Researcher: A phenylalanine juts from a helix at the site on this target, a carrier domain-containing protein from Rothia. The binder is a nanobody, numbered sequentially along its chain.

Target: MSAFETLRPIMEKYIVEPDSLQIAFDEPTTDLFSLGMDSMGAFALLDDLAAEGAVVEFTELVENPTVEFIASRLG

Starting nanobody: QVQLQESGGGLVQAGGSLRLSCAASGSISSNNVMGWYRQAPGKEREFVAAIFSEGSTRYADSVKGRFTISRDNAKNTVYLQMNSLKPEDTAVYYCAVIDMNPPRKLYWGQGTQVTVSS

Computed backbone of the complex, before any changes:
Amino acid sequence: MSAFETLRPIMEKYIVEPDSLQIAFDEPTTDLFSLGMDSMGAFALLDDLAAEGAVVEFTELVENPTVEFIASRLG
Amino acid sequence: QVQLQESGGGLVQAGGSLRLSCAASGSISSNNVMGWYRQAPGKEREFVAAIFSEGSTRYADSVKGRFTISRDNAKNTVYLQMNSLKPEDTAVYYCAVIDMNPPRKLYWGQGTQVTVSS
């Protein structure tokens, strides 16, 4: 399973608008906070990523809030 | 531009307590996250605790039950109450503030030393 295939069901919880979710993966350098993820959602995302074996620290995510970055940490 | 002023660090014996404070001055939106990070010699900086402007909190597993983060929104100040301190808690503690309004800005304090002697 690719990193994007793993990440898409996770990101659906934090970017609920379908058009925004599509942009997040079609243009994986797009700022996730501009697509509807908030800071509490970002912390919950870190928990989901840890469950997948990826350790991402919150300030790393704030500085690189993109599917590209997160996918690079999954594998 | 935001300036962070940390205080409350020092030397304490194992089992003791310390309370860190960090006052943020300058322009920061009400949509912010305040937190504490620490760095021990030879180690990477690690997350300790965060508090959102609405009061929700997050803690690193290593400090849960011993440390309590709180904030005073009127003073733009974040606190870290550290109880049951262990030598492993020895580190430079950094205040961090993230203004979540675009453009997002991450601000770091200068750090305050906490030393826990056995």
């Amino acid at each position: 399973m690719s990193a994007f295939e793993t990440l898409r069901p996770i990101m659906e919880k934090y970017i609920v608008e379908p058009d925004s979710l599509q942009i997040a993966f079609d243009e994986p350098t797009t700022d996730l906070f501009s697509l509807g993820m908030d800071s509490m959602g970002a912390f919950a995302l870190l928990d989901d990523l840890a469950a997948e074996g990826a350790v991402v620290e919150f300030t790393e995510l704030v500085e690189n809030p993109t599917v590209e970055f997160i996918a690079s940490r999954l594998g | 531009q935001v300036q962070l002023q940390e205080s409350g660090g020092g030397l304490v014996q194992a089992g003791g307590s310390l309370r860190l404070s960090c006052a943020a001055s300058g322009s920061i939106s009400s949509n912010n996250v305040m937190g504490w990070y620490r760095q021990a010699p030879g180690k990477e900086r690690e997350f300790v605790a965060a508090i959102f402007s609405e009061g929700s909190t997050r803690y690193a597993d290593s400090v849960k039950g011993r440390f309590t983060i709180s904030r005073d929104n009127a003073k733009n100040t974040v606190y870290l109450q550290m109880n049951s301190l262990k030598p492993e808690d020895t580190a430079v503690y950094y205040c961090a503030v993230i203004d979540m309004n675009p453009p997002r800005k991450l601000y770091w304090g200068q750090g305050t030393q906490v030393t826990v002697s056995s």

How do they meet?

Modeller: That residue, the target's Phe43, lies against the binder's Phe47, Ala50, Phe52 and Arg58. CDR3 reaches the target's Phe33, Phe58, Thr59 and Val62. Every structure here, and every gain, loss or tie, is a computed estimate rather than a measurement.

Researcher: What about threonine in place of Phe52 in CDR2, with methionine in place of Arg104 in CDR3?

Modeller: That candidate comes out behind in the prediction. In the baseline, the best design so far, Phe52 rests on the target's Ser39, Met40 and Phe43, while Arg104 forms a salt bridge to its Asp31. The candidate has no reliable pose, and either edit could be responsible.

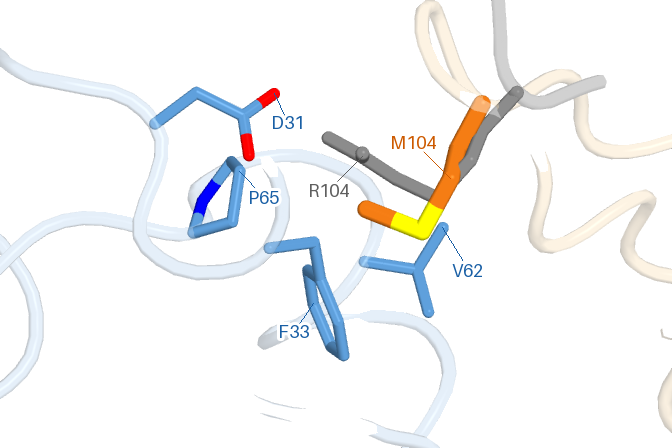
Methionine in place of Arg104 near target Asp31, Phe33 and Val62, with the old side chain gray, the new orange and target residues blue. These views use one predicted model apiece and draw its polar contacts as dashes; the text follows the consensus of the predictions, so the two can differ.

Researcher: Leucine in place of Ala50 in CDR2, and phenylalanine in place of Ile98 in CDR3?

Modeller: The pair is predicted to improve binding and becomes the baseline. Leu50 reaches beyond the target's Phe43 to Phe58, and Phe98 adds its Thr59 to the existing Phe58 and Val62 contacts. The larger side chains probably cover this hydrophobic patch more fully.

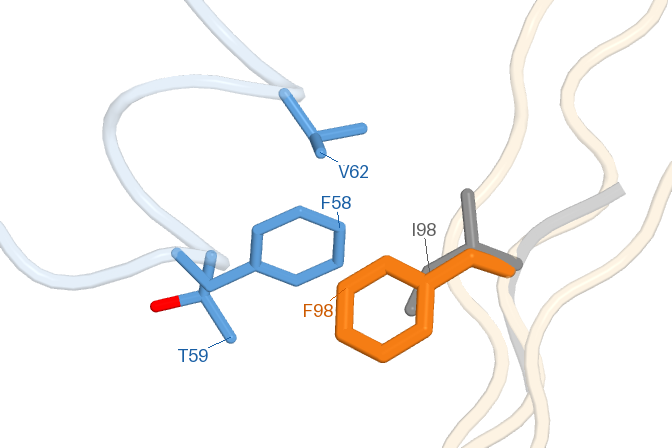
Phenylalanine in place of Ile98, with target Phe58, Thr59 and Val62.

Researcher: Tyrosine in place of Phe52, and glutamine in place of Arg58, both in CDR2?

Modeller: This is predicted to bind far more weakly. Both original residues touch the target's Phe43, but the candidate's placement is too uncertain to show what changes.

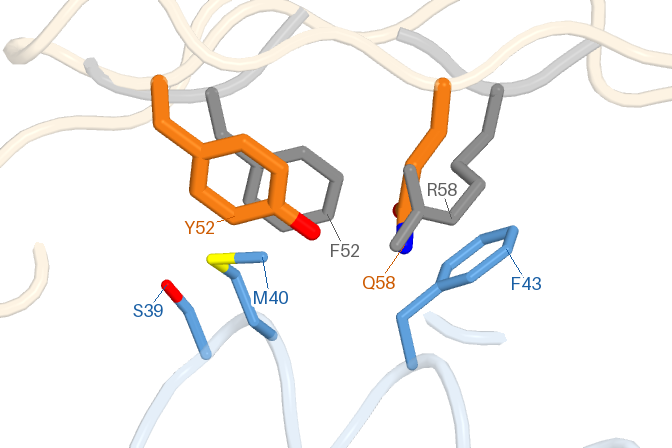
Tyrosine in place of Phe52 and glutamine in place of Arg58, with target Ser39, Met40 and Phe43.

Researcher: Serine in place of Met100, in CDR3?

Modeller: It is predicted to impair binding. Methionine spans the target's Phe33, Ser39 and Val62, whereas serine only grazes Ser39. The binder's Phe98 also trades the target's Phe58 and Thr59 for Phe33. A short polar side chain seems to leave this greasy surface poorly covered.

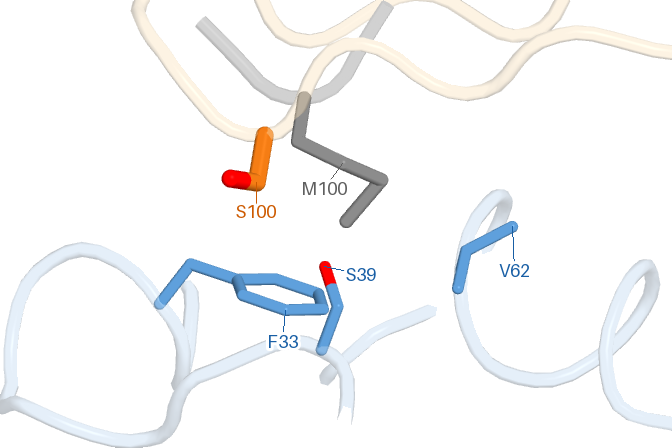
Serine in place of Met100, with target Phe33, Ser39 and Val62.

Researcher: Within CDR3, tryptophan in place of Phe98 and tyrosine in place of Leu106?

Modeller: The prediction puts that far behind. Trp98 loses the target's Val62. Tyr106 leaves its Thr59 to hydrogen-bond with Glu63, and the binder's Tyr37 loses Thr59 too. The bulkier pair may disturb more packing than the new bond repays.

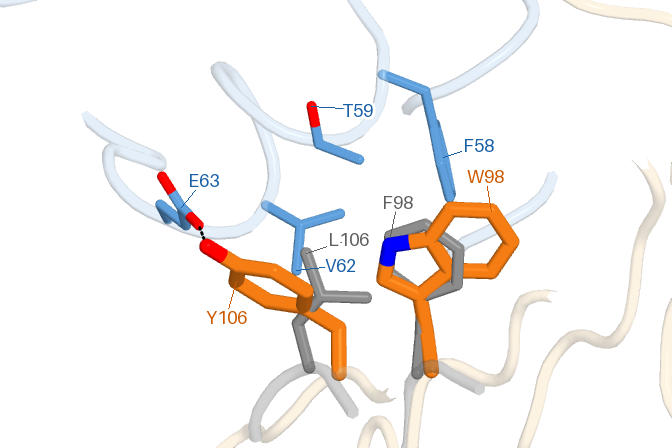
Tryptophan in place of Phe98 and tyrosine in place of Leu106, with target Phe58, Thr59, Val62 and Glu63.

Researcher: And arginine in place of Phe98, with methionine in place of Leu106?

Modeller: Predicted binding is much weaker, with no dependable pose. A charge may be unwelcome where Phe98 meets the target's Phe58 and Val62, though the edits cannot be separated.

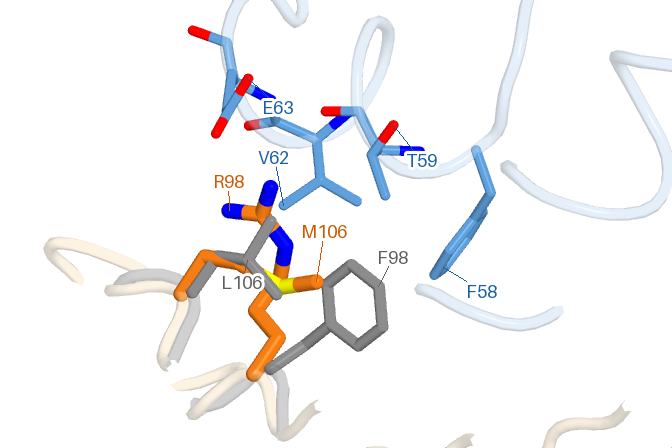
Arginine in place of Phe98 and methionine in place of Leu106, laid onto the earlier pose, with target Phe58, Thr59, Val62 and Glu63.

Researcher: Tyrosine in place of Phe52, with glutamate in place of Met100?

Modeller: It comes out far behind in the prediction. No clear binding arrangement emerges, though swapping methionine for a charge beside the target's Phe33 and Val62 is plausibly costly.

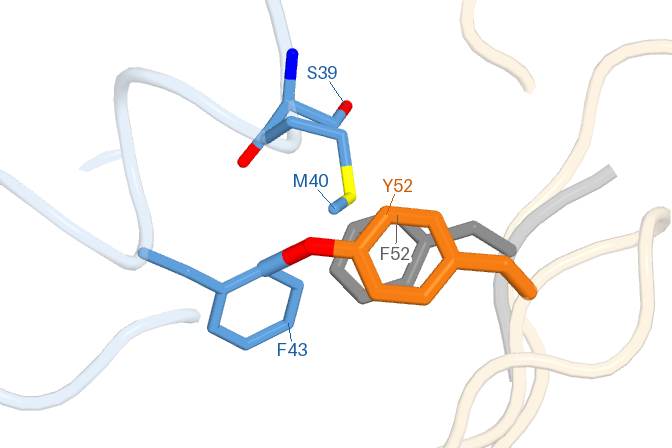
Tyrosine in place of Phe52, with target Ser39, Met40 and Phe43.

Researcher: Tyrosine in place of Phe52, with glycine in place of Leu106?

Modeller: This pair is predicted to impair binding severely. Glycine removes a side chain that rests on the target's Thr59, and the pose is again unresolved. Tyr52 recurs in these losses, but never alone, so it is only a suspect.

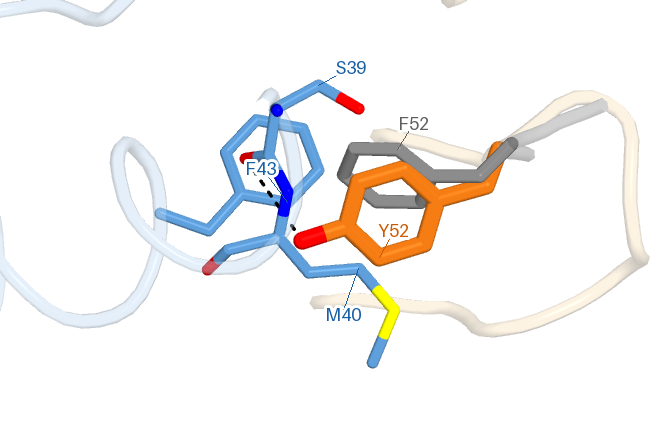
Tyrosine in place of Phe52, beside target Ser39, Met40 and Phe43.

Researcher: Asparagine in place of Phe52?

Modeller: This candidate is predicted to bind more tightly and is the new baseline. Asn52 gives up the target's Met40, keeps Phe43 and hydrogen-bonds to Ser39. The binder's Val33 gains the target's Phe43 and Phe58, and its Ser56 gains Phe43, although its Phe47 loses that ring. A compact amide may suit the serine's hydroxyl while letting neighbours settle in.

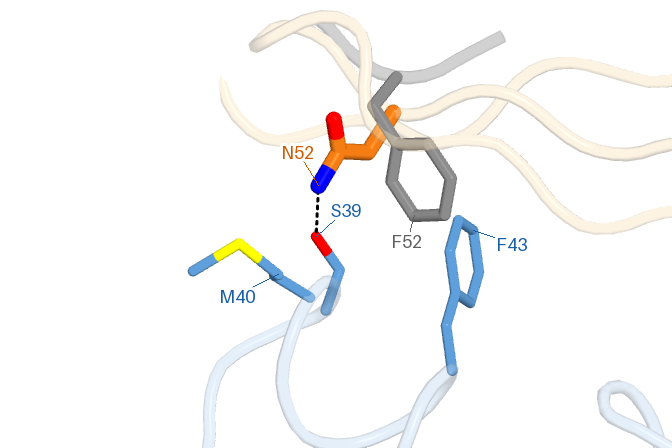
Asparagine in place of Phe52, with target Ser39, Met40 and Phe43.

Researcher: Alanine in place of Leu50, and lysine in place of Arg58?

Modeller: That falls far behind in the prediction. In this baseline, Arg58 touches the target's Phe43 and Leu46 and forms a salt bridge to Asp47, all of which lysine preserves. Ala50, however, loses the target's Phe58, and Met100 loses Phe58 and Val62, suggesting that lost hydrophobic packing matters more.

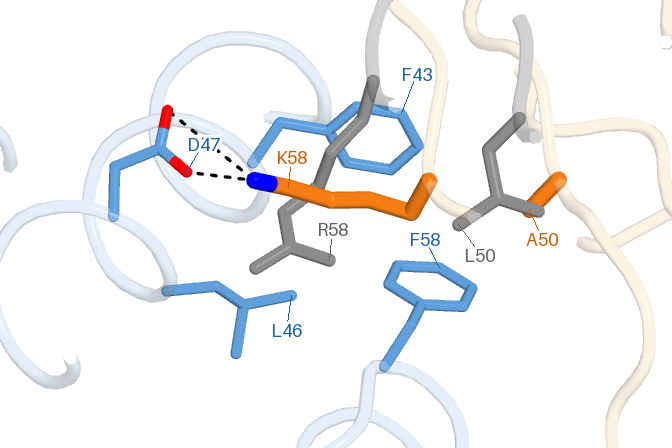
Lysine in place of Arg58 and alanine in place of Leu50, with target Phe43, Leu46, Asp47 and Phe58.

Researcher: Phenylalanine in place of Leu50, and serine in place of Arg104?

Modeller: Together they are predicted to impair binding greatly. Phe50 touches the same target rings as leucine, but the binder's Asn52 and Ser56 lose Phe43, perhaps through crowding. Ser104 gives up the target's Phe33 and the Asp31 salt bridge, so the cause is ambiguous.

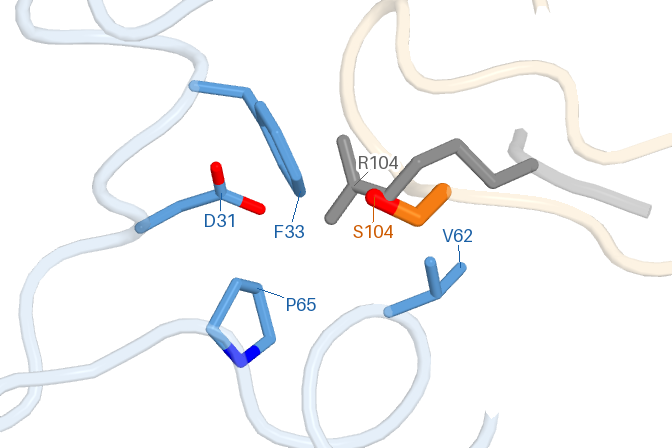
Serine in place of Arg104, with target Asp31, Phe33, Val62 and Pro65.

Researcher: Leucine in place of Val33 in CDR1, and tryptophan in place of Ile51 in CDR2?

Modeller: The candidate is predicted to bind much more weakly. Leu33 keeps the target's Phe43 and Phe58 and adds Ser39. Ile51 only brushes Phe43, Trp51 makes no lasting contact, and the binder's Met100 loses Phe58. These contacts don't explain so large a drop.

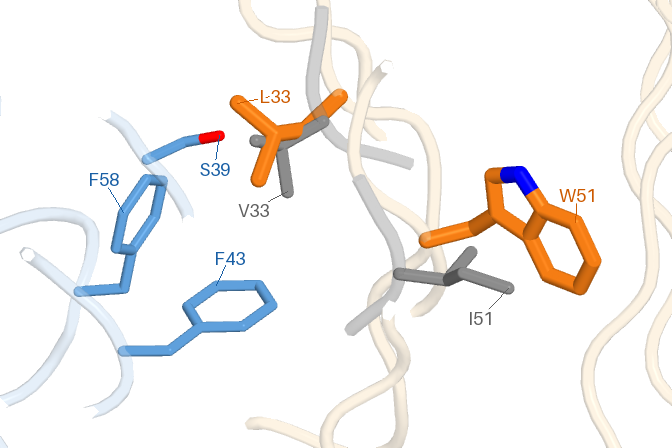
Leucine in place of Val33 and tryptophan in place of Ile51, with target Ser39, Phe43 and Phe58.

Researcher: Proline in place of Val33?

Modeller: It comes out behind in the prediction. Pro33 exchanges the target's Phe43 for Ser39, and the binder's Asn52 loses its hydrogen bond, despite framework gains at the target's Glu57. Proline's constrained backbone may unsettle its neighbours.

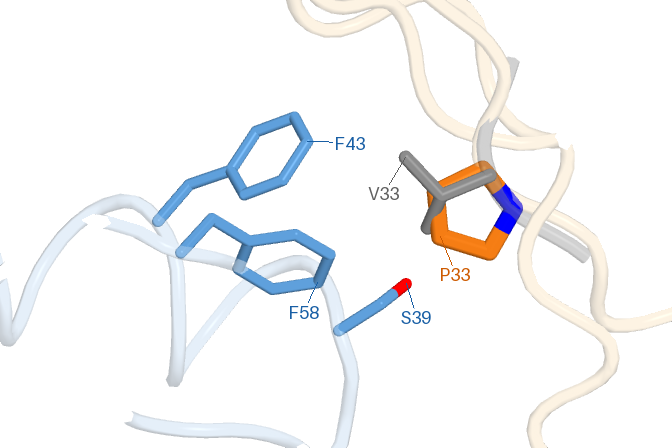
Proline in place of Val33, with target Ser39, Phe43 and Phe58.

Researcher: Tyrosine in place of Arg58, and alanine in place of Arg104?

Modeller: The pair comes out ahead in the prediction, and both edits enter the baseline. Tyr58 packs against the target's Phe43, Leu46 and Asp47, replacing the salt bridge with a hydrogen bond; its ring and hydroxyl plausibly suit that mixed surface. Ala104 gives up the target's Asp31 and Phe33, but the binder's Pro102 picks up Phe33, and its Tyr37 hydrogen-bonds to Glu57. Neither salt bridge looks essential, though neither edit can be credited alone.

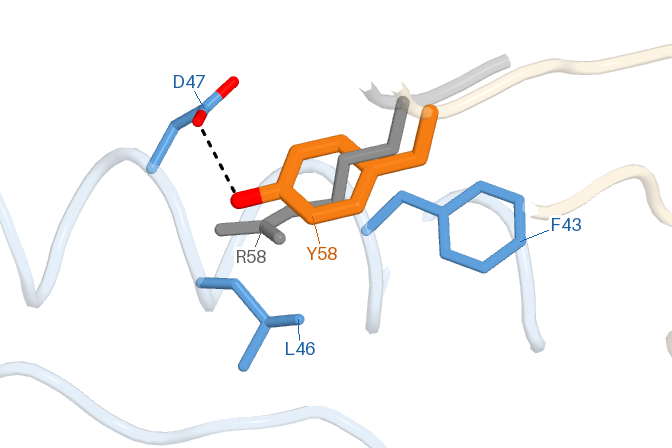
Tyrosine in place of Arg58, with target Phe43, Leu46 and Asp47.

Researcher: Alanine in place of Leu50, by itself?

Modeller: Predicted binding is far weaker. Alanine cannot reach the target's Phe58, the binder's Val33 loses Phe43, and the framework lets go of the target's Glu57. This isolates the value of Leu50, which appears to bridge the two rings.

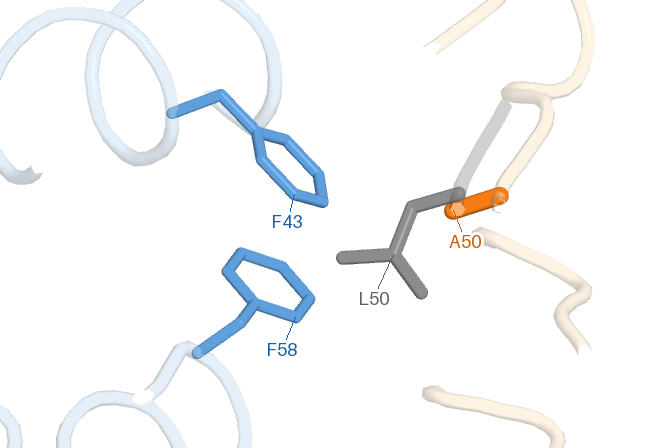
Alanine in place of Leu50, with target Phe43 and Phe58.

Researcher: Phenylalanine in place of Leu50, with aspartate in place of Tyr58?

Modeller: That is predicted to impair binding sharply. Phe50 keeps both target rings, but Asp58 holds none of tyrosine's contacts and may repel the target's Asp47. The binder's Asn52 also loses Phe43, as with Phe50 before.

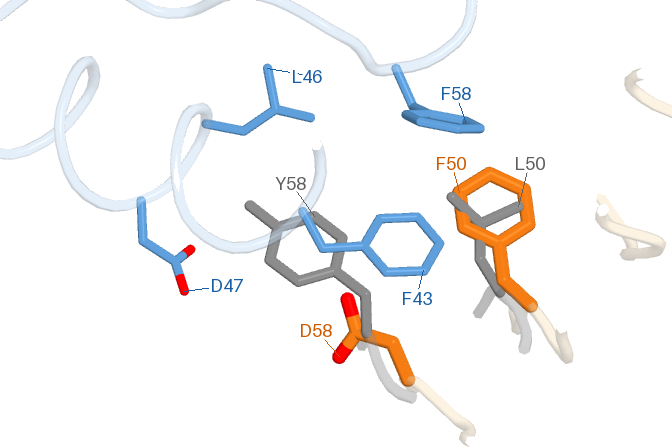
Phenylalanine in place of Leu50 and aspartate in place of Tyr58, with target Phe43, Leu46, Asp47 and Phe58.

Researcher: Which design is best overall?

Modeller: The one carrying Leu50, Asn52, Tyr58, Phe98 and Ala104. It comes out far ahead of the start in the prediction, with a confidently modelled interface.

Final nanobody: QVQLQESGGGLVQAGGSLRLSCAASGSISSNNVMGWYRQAPGKEREFVALINSEGSTYYADSVKGRFTISRDNAKNTVYLQMNSLKPEDTAVYYCAVFDMNPPAKLYWGQGTQVTVSS

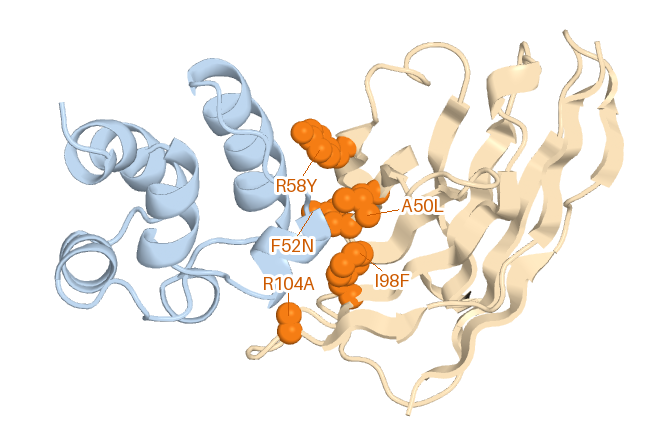
The final complex, target pale blue and binder pale orange, with side chains that differ from the start as orange spheres.

Researcher: What does this target want from a binder?

Modeller: The predictions favor well-fitted hydrophobic cover. On the binder, that means Val33 and Leu50 against the target's Phe43 and Phe58, Phe98 over its Phe58, Thr59 and Val62, and Met100 reaching its Phe33, with Leu106 and Trp108 on Thr59. Around that core, they favor neutral hydrogen-bonding partners: Asn52 for the target's Ser39, Tyr58 for Asp47 and Tyr37 for Glu57.

They disfavor alanine at binder position 50, serine at 100 and proline at 33. On weaker evidence from paired edits, they also disfavor extra bulk at 50, 52 or 98, charges at 98 or 100, and aspartate at 58.